The binder covers a surface of the Roadblock/LAMTOR2 domain-containing protein from Amantichitinum ursilacus where the two ends of the chain lie near a few strands and their connecting loops. Much of this surface is hydrophobic, with charged side chains among the nonpolar ones. The binder is a helical minibinder of 92 residues that faces the target with its second and third helices. Every structure described here, and every gain, loss or lack of change, is estimated by computation rather than measured.

Target sequence: MATVRQLMQEVIGQLFDRVSETRAALVSTADGMPLVSRFDTETDNNRVSAIFSSLLAVCETASKEINAGACQRAVVCADHANIVMVRIHLKGRVFTLALAFDADLMLGTALRTTTDLAQRIEQALAVAMPA

Starting binder sequence: SKDEKLAKEVKKIIKELEKLYKKYKGNMSDKDKKKFKKHMKSLKKLLKEYKEAIKQAKKDGNTPKDQARLALVAFLIEVEIMGLNAIIKNNQ

In silico complex, binder last:
């Protein structure tokens, strides 16, 4: 059985192969520490992980402040890319999945692709866990 | 075995983290103290689960399901240790 990191790396690799618009992928802890990453360019993984985790935490706070409930996802729409951030839940622990796509990829597709990847990771690891 | 060696190493790491907590807790905010204690409790529970998974794997003949369980619990142990180390480093 491959390690959890290897599983995440494999699933991310498959995404890069199938969706040419994929620019970056990052999985990090809730505290913003990088676990798995793949970027097209040289990037400070620690800084980016901390920034995205902080952004998602602020979004969660905003949602709670206006009684909107738990934050499901956050999106950054930039001139050249869309960044989608969602949570991965593993055995009661929360991780951040962040994917960046060229703006040429429709936002709806980016959202669905990111949600599906998070679910694939959760489901693959849930089958490995006894009750 | 490799898994038994990891369990022993995690036990050593827990002892060292508790020693470092005692040394540096005076520098910690109340938030960091609570966070450390919560993650340490979780780490100890994960070590117990890891030892149980080792016993089950020996009983089962180390099936693919046993290996997947061991891999997940080991990964979660690593994550907790990373978080505890970060708290200590920020308060040294």
């Amino acid at each position: 059985m491959a390690t959890v990191r290897q599983l995440m790396q494999e699933v991310i690799g498959q995404l890069f192969d199938r969706v040419s618009e994929t620019r970056a992928a990052l999985v990090s802890t809730a505290d913003g520490m990088p676990l798995v990453s793949r970027f097209d360019t040289e990037t400070d993984n620690n800084r980016v992980s901390a920034i995205f985790s902080s952004l998602l935490a602020v979004c969660e706070t905003a949602s709670k402040e206006i009684n909107a409930g738990a934050c499901q996802r956050a999106v950054v729409c930039a001139d050249h890319a869309n960044i989608v951030m969602v949570r991965i839940h593993l055995k009661g622990r929360v991780f951040t999945l962040a994917l960046a796509f060229d703006a040429d990829l429709m936002l709806g597709t980016a959202l669905r692709t990111t949600t599906d990847l998070a679910q694939r990771i959760e489901q693959a690891l849930a089958v490995a866990m006894p009750a | 075995s490799k898994d038994e060696k990891l369990a022993k190493e995690v036990k050593k790491i827990i002892k060292e983290l508790e020693k470092l907590y005692k040394k540096y807790k005076g520098n910690m905010s109340d938030k960091d103290k609570k966070k450390f204690k919560k993650h340490m409790k979780s780490l100890k529970k994960l070590l117990k689960e890891y030892k149980e998974a080792i016993k089950q794997a020996k009983k089962d003949g180390n099936t693919p399901k046993d290996q997947a369980r061991l891999a997940l619990v080991a990964f979660l142990i690593e994550v907790e240790i990373m978080g505890l180390n970060a708290i200590i480093k920020n308060n040294q």

Each mutant is built on the incumbent, the best design up to that point, and compared with it. Substitutions always refer to the binder.

The first mutant combines L76A and E78K in helix 3. L76 rests against target K91 and F95, and E78 forms a salt bridge with target R5. The pair renders the binder far less potent in the prediction. The mutant cannot be placed reliably on the target. Alanine gives up most of leucine's hydrophobic surface and lysine puts a positive charge beside an arginine, so either could be responsible.

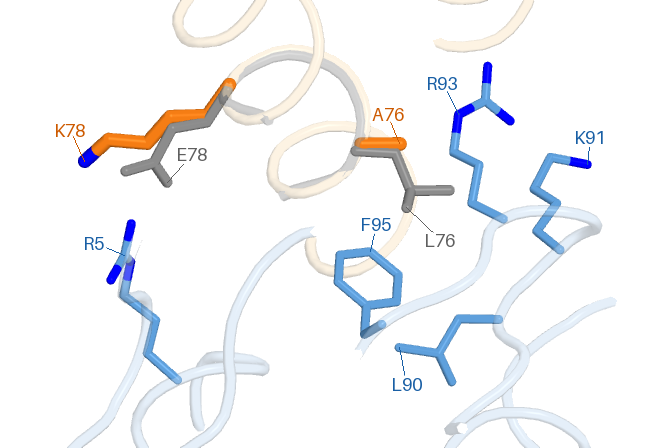
L76A and E78K laid onto the incumbent's pose near target R5, K91 and F95, with old side chains in gray, new ones in orange and target residues in blue. These views use one predicted model apiece and draw its polar contacts as dashes; the text goes by what most predictions agree on, which may be fewer bonds.

Next come L46K and E49R in helix 2, where L46 lies against target R93 and E49 pairs with target K91. The computed outcome is a large loss of binding, and no dependable bound structure emerges. Both new side chains are positive and face positive target residues, which suggests repulsion, though the share of each is unknown.

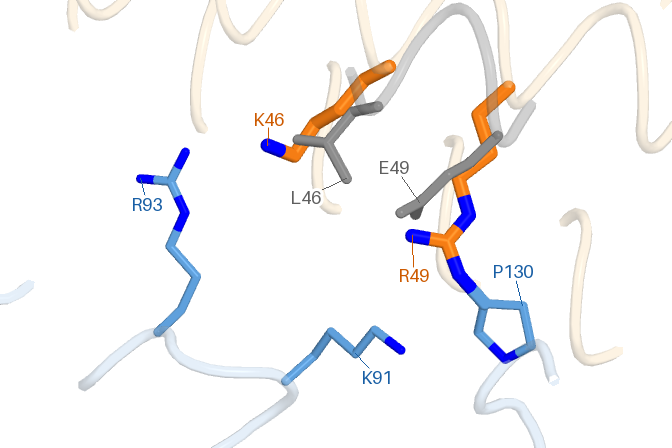
L46K and E49R with target K91, R93 and P130.

V79I adds a methyl group to a helix 3 residue that touches target F95. The predicted affinity of this mutant, set against the incumbent, comes out behind. I79 reaches target T29 and L35 as well as F95, while binder F75 loses contact with target R5. The extra bulk may unsettle its neighbor in this setting, so touching more of the target is not necessarily a gain.

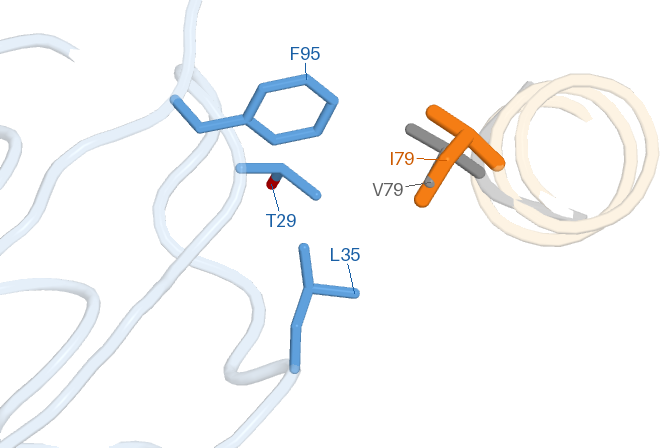
V79I with target T29, L35 and F95.

L20K changes a helix 1 residue that has no lasting contact with the target. This mutant is expected to bind about as well as the incumbent. The lysine also stays clear of the target, which probably explains the tolerance.

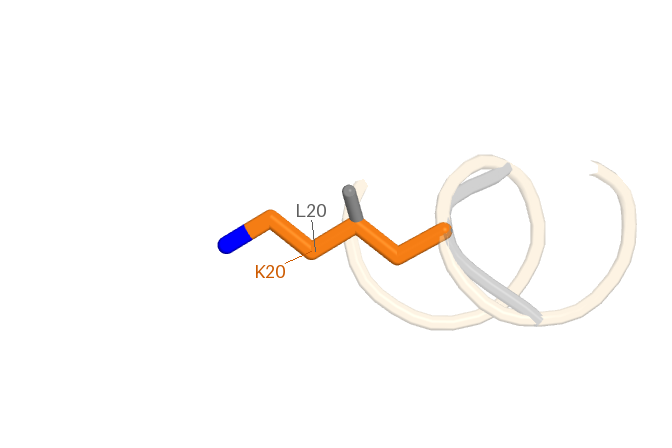
L20K, with the old binder laid onto the new pose and no target residue near enough to draw.

K35H replaces the binder's K35, a helix 2 residue salt-bridged to target D31. The computed call is no real difference. Histidine makes no consistent contact in its place, so the bridge appears dispensable. Salt bridges exposed to water often contribute little, and this may be one of them.

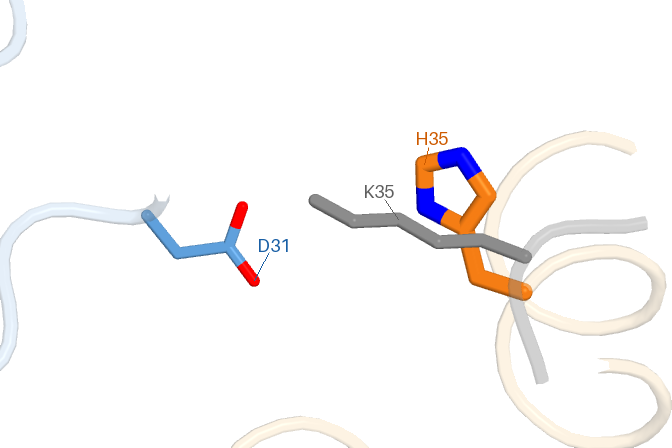
K35H with target D31.

E49K reverses the charge of the glutamate that pairs with target K91, this time with no other change. It renders the binder less potent by prediction, and the docking arrangement becomes uncertain. Trading an attraction for a pair of like charges is the likely cause, in keeping with the earlier mutant that has arginine here.

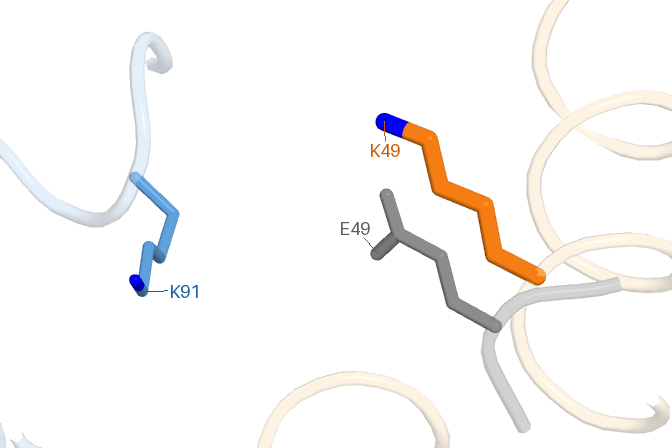
E49K with target K91.

R69K and V79L are made together in helix 3. R69 leans on target P130, and V79 on target F95. The modelled outcome is a steep loss of binding, with no trustworthy pose to inspect. Both substitutions keep the character of the side chain and alter its shape. Leucine may fit poorly at position 79, or the flat guanidinium group of R69 may matter, but this mutant cannot separate the two.

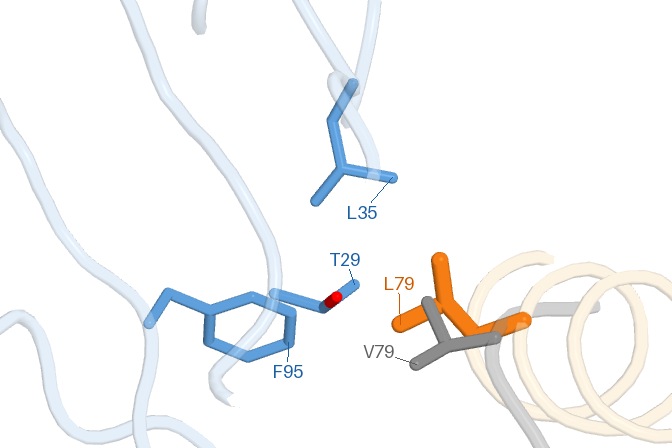
V79L with target T29, L35 and F95.

K65R alters a helix 3 residue that only grazes target A128. Its predicted affinity comes out about even with the incumbent's. R65 settles against target A131, and binder H39 gains a hydrogen bond to target D31. These contacts seem too peripheral to matter, and the substitution is not carried forward.

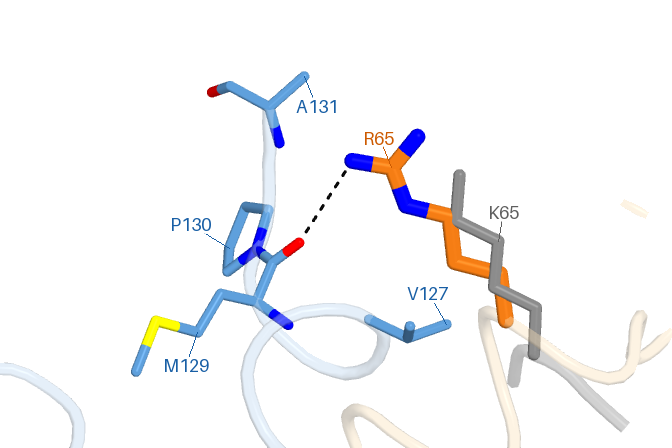
K65R with target V127, M129, P130 and A131.

F75L and E80S follow, also in helix 3. F75 nestles among target V4, R5, L35 and F95, and E80 makes a salt bridge with target R93. The mutant is predicted to bind much more loosely, and its position on the target is unresolved. It gives up an aromatic ring and an ion pair at once, and either loss could account for the result.

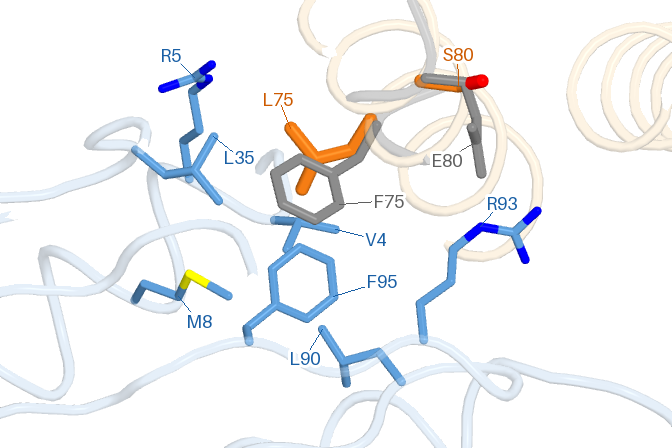
F75L and E80S laid onto the incumbent's pose, with target V4, R5, L35, R93 and F95.

L76F puts an aromatic ring in place of the leucine that contacts target K91 and F95. The computed call is better. F76 keeps those neighbors and extends to target L90 and R93. The ring plausibly fills space that leucine leaves open, lying against L90, F95 and the hydrocarbon stretches of the two basic side chains. This mutant becomes the incumbent.

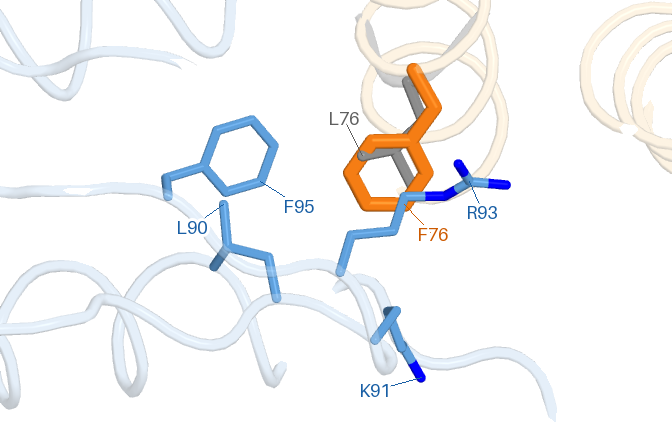
L76F with target L90, K91, R93 and F95.

On that background, A68W is combined with V79I. The small A68 touches target A128, and V79 sits against target F95. Together they render the binder more potent in the prediction. W68 spreads over target A2, T3, V4, L7 and L125, where the two ends of the target chain meet, and I79 contacts target L35 and F95. Binder K65 picks up target V127, while binder F75 exchanges target L35 for M8.

The broad hydrophobic surface covered by tryptophan is an attractive explanation, especially as V79I alone is unfavorable in the starting design. However, A68W is never tested alone, and isoleucine may behave differently with F76 and W68 present, so the gain belongs to the pair. Both substitutions enter the incumbent.

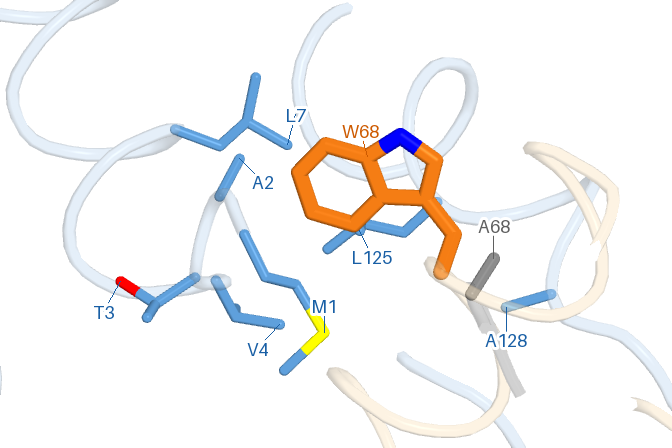
A68W with target A2, T3, V4, L7, L125 and A128.

K2M changes the binder's K2, at the start of helix 1, which has no persistent contact with the target. The predicted outcome is no real change in binding. Methionine makes no regular contact either, so the interface presumably has little use for this position, and K2 stays.

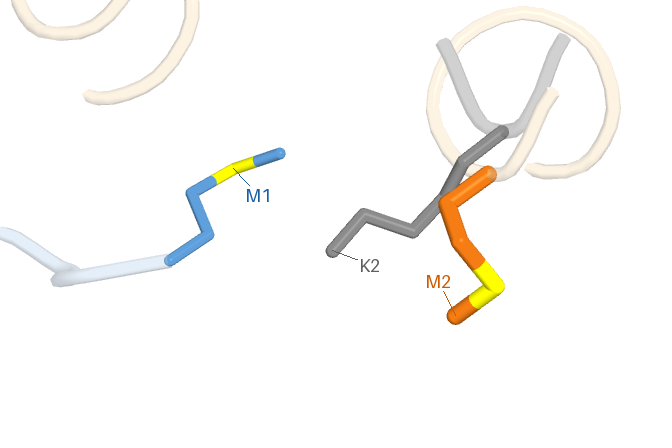
K2M with target M1.

F76A and G83P are introduced together in helix 3. F76 lies against target L90, K91, R93 and F95, whereas G83 just brushes target M33. The computed affinity comes out far behind the incumbent's, and no convincing complex forms. Alanine would vacate the space the ring fills, and proline, which lacks a backbone amide hydrogen, tends to distort helices. Either effect, or both, may be at work.

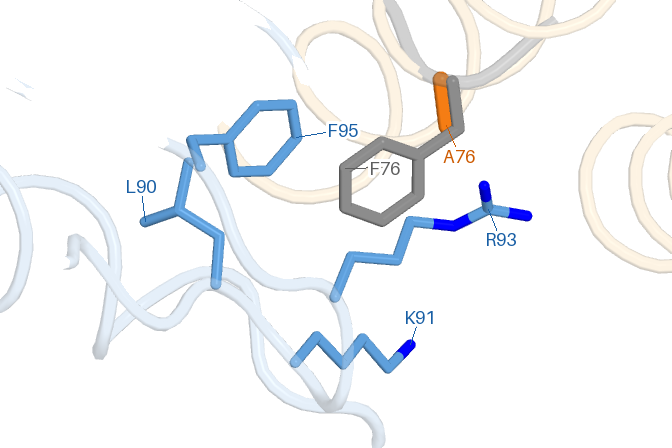
F76A laid onto the incumbent's pose, with target L90, K91, R93 and F95.

F75V replaces the ring that now contacts target V4, R5, M8 and F95. This mutant is expected to bind far more loosely, and it finds no well-defined place on the target. Valine is hydrophobic but probably too short to span the gap between the target's first helix and F95, and it is a poorer helix former too. Together with the mutant containing F75L, this points to a need for a large side chain here.

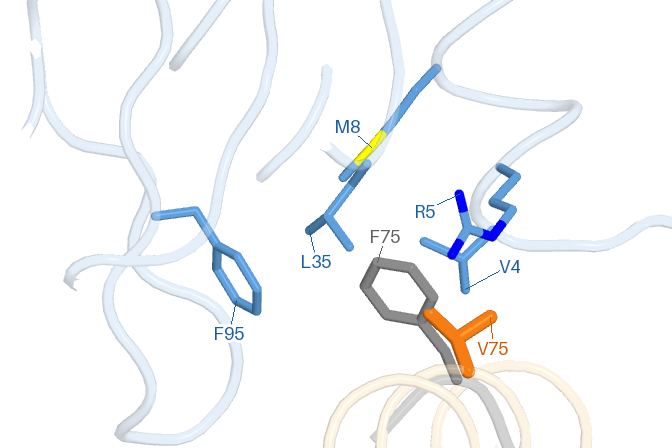
F75V laid onto the incumbent's pose, with target V4, R5, M8, L35 and F95.

E78K is now made alone, on the glutamate bridged to target R5. The computed call is much worse, with the bound arrangement left in doubt. Reversing this charge is enough for a large predicted loss even with W68 and F76 present, most likely because lysine both removes the salt bridge and repels R5.

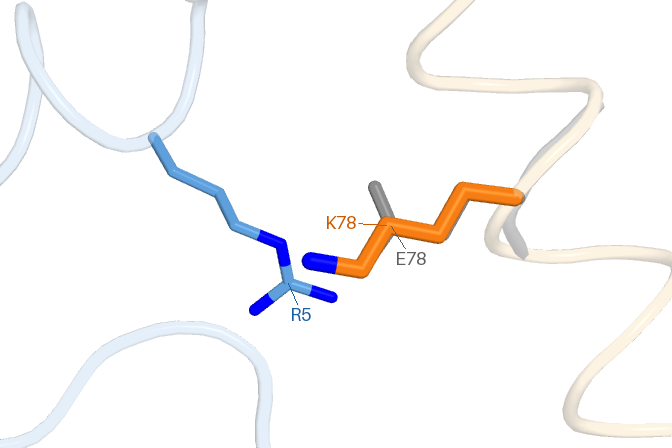
E78K laid onto the incumbent's pose, with target R5.

A53L enlarges a helix 2 residue that makes no sustained contact with the target. It renders the binder more potent according to the prediction. L53 does not engage the target either, so the contacts do not explain the gain. Firmer packing between the binder's own helices is one possibility. The incumbent takes on A53L.

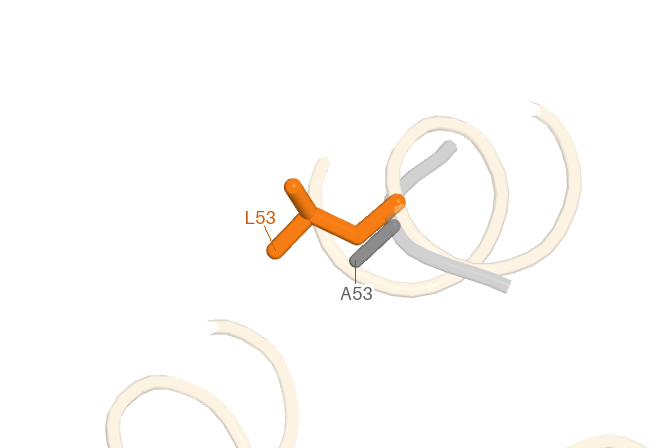
A53L, with no target residue near enough to draw.

F76D puts a carboxylate in place of the ring surrounded by target L90, K91, R93 and F95. The predicted outcome is a severe loss of binding, and the mutant has no reliable pose. Although K91 and R93 might seem to invite an acid, this spot appears to need nonpolar bulk. Aspartate is short, and it is costly to strip of water beside L90 and F95.

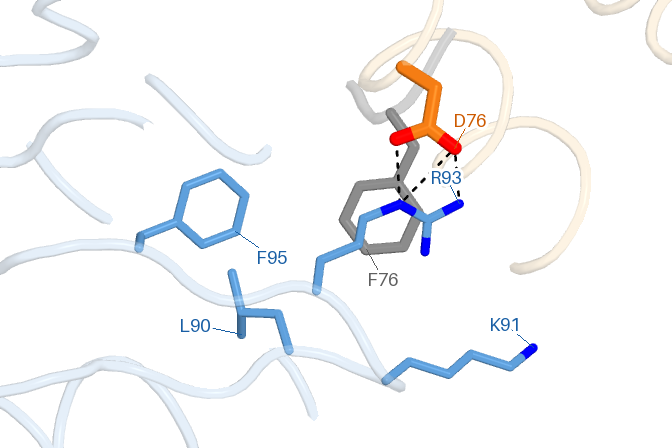
F76D laid onto the incumbent's pose, with target L90, K91, R93 and F95.

E80D shortens the partner of target R93 by one methylene group. Its modelled affinity comes out far behind the incumbent's. D80 still forms the salt bridge, but binder W68 loses target A2, and binder F75 loses target R5 and M8. One interpretation is that the shorter acid holds R93 only by shifting helix 3, which draws the rings away from the target's N-terminal region. Aspartate's weaker preference for helices may also contribute.

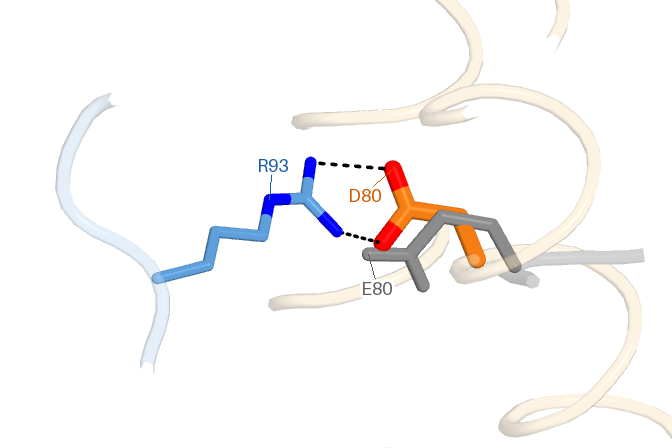
E80D with target R93.

The best design overall is the A53L mutant, which carries A53L, A68W, L76F and V79I relative to the start. It is predicted to bind far better than the starting design, and its interface is modelled with confidence.

Final binder sequence: SKDEKLAKEVKKIIKELEKLYKKYKGNMSDKDKKKFKKHMKSLKKLLKEYKELIKQAKKDGNTPKDQWRLALVAFFIEIEIMGLNAIIKNNQ

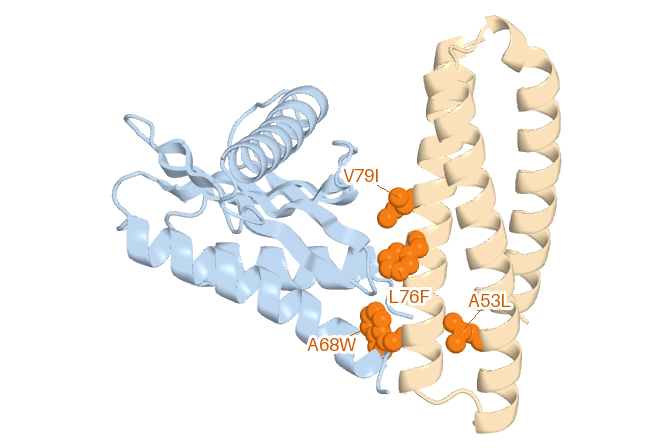
The whole final complex, with the target in pale blue, the binder in pale orange and the side chains that differ from the start as orange spheres.

For this target, the predictions favor large hydrophobic side chains along helix 3. Binder F75 lies among target V4, R5, M8 and F95, and binder F76 against target L90, K91, R93 and F95. W68, favored in combination with I79, covers the junction of the target's chain ends. L72 against target K91 and M129, and M82 against target M33 and L35, complete this face, although neither is varied. Position 79 takes valine or isoleucine depending on its surroundings.

Around this core, the predictions favor glutamates facing the target's basic residues: E49 for K91, E78 for R5 and E80 for R93, which also hydrogen-bonds to binder S42. Away from the target, leucine is preferred to alanine at 53, while binder positions 2, 20, 35 and 65 tolerate the changes tried. The predictions argue against positive charge at 49 or 78, small side chains at 75 or 76, an acid at 76, and a shortened acid at 80, even when its salt bridge survives.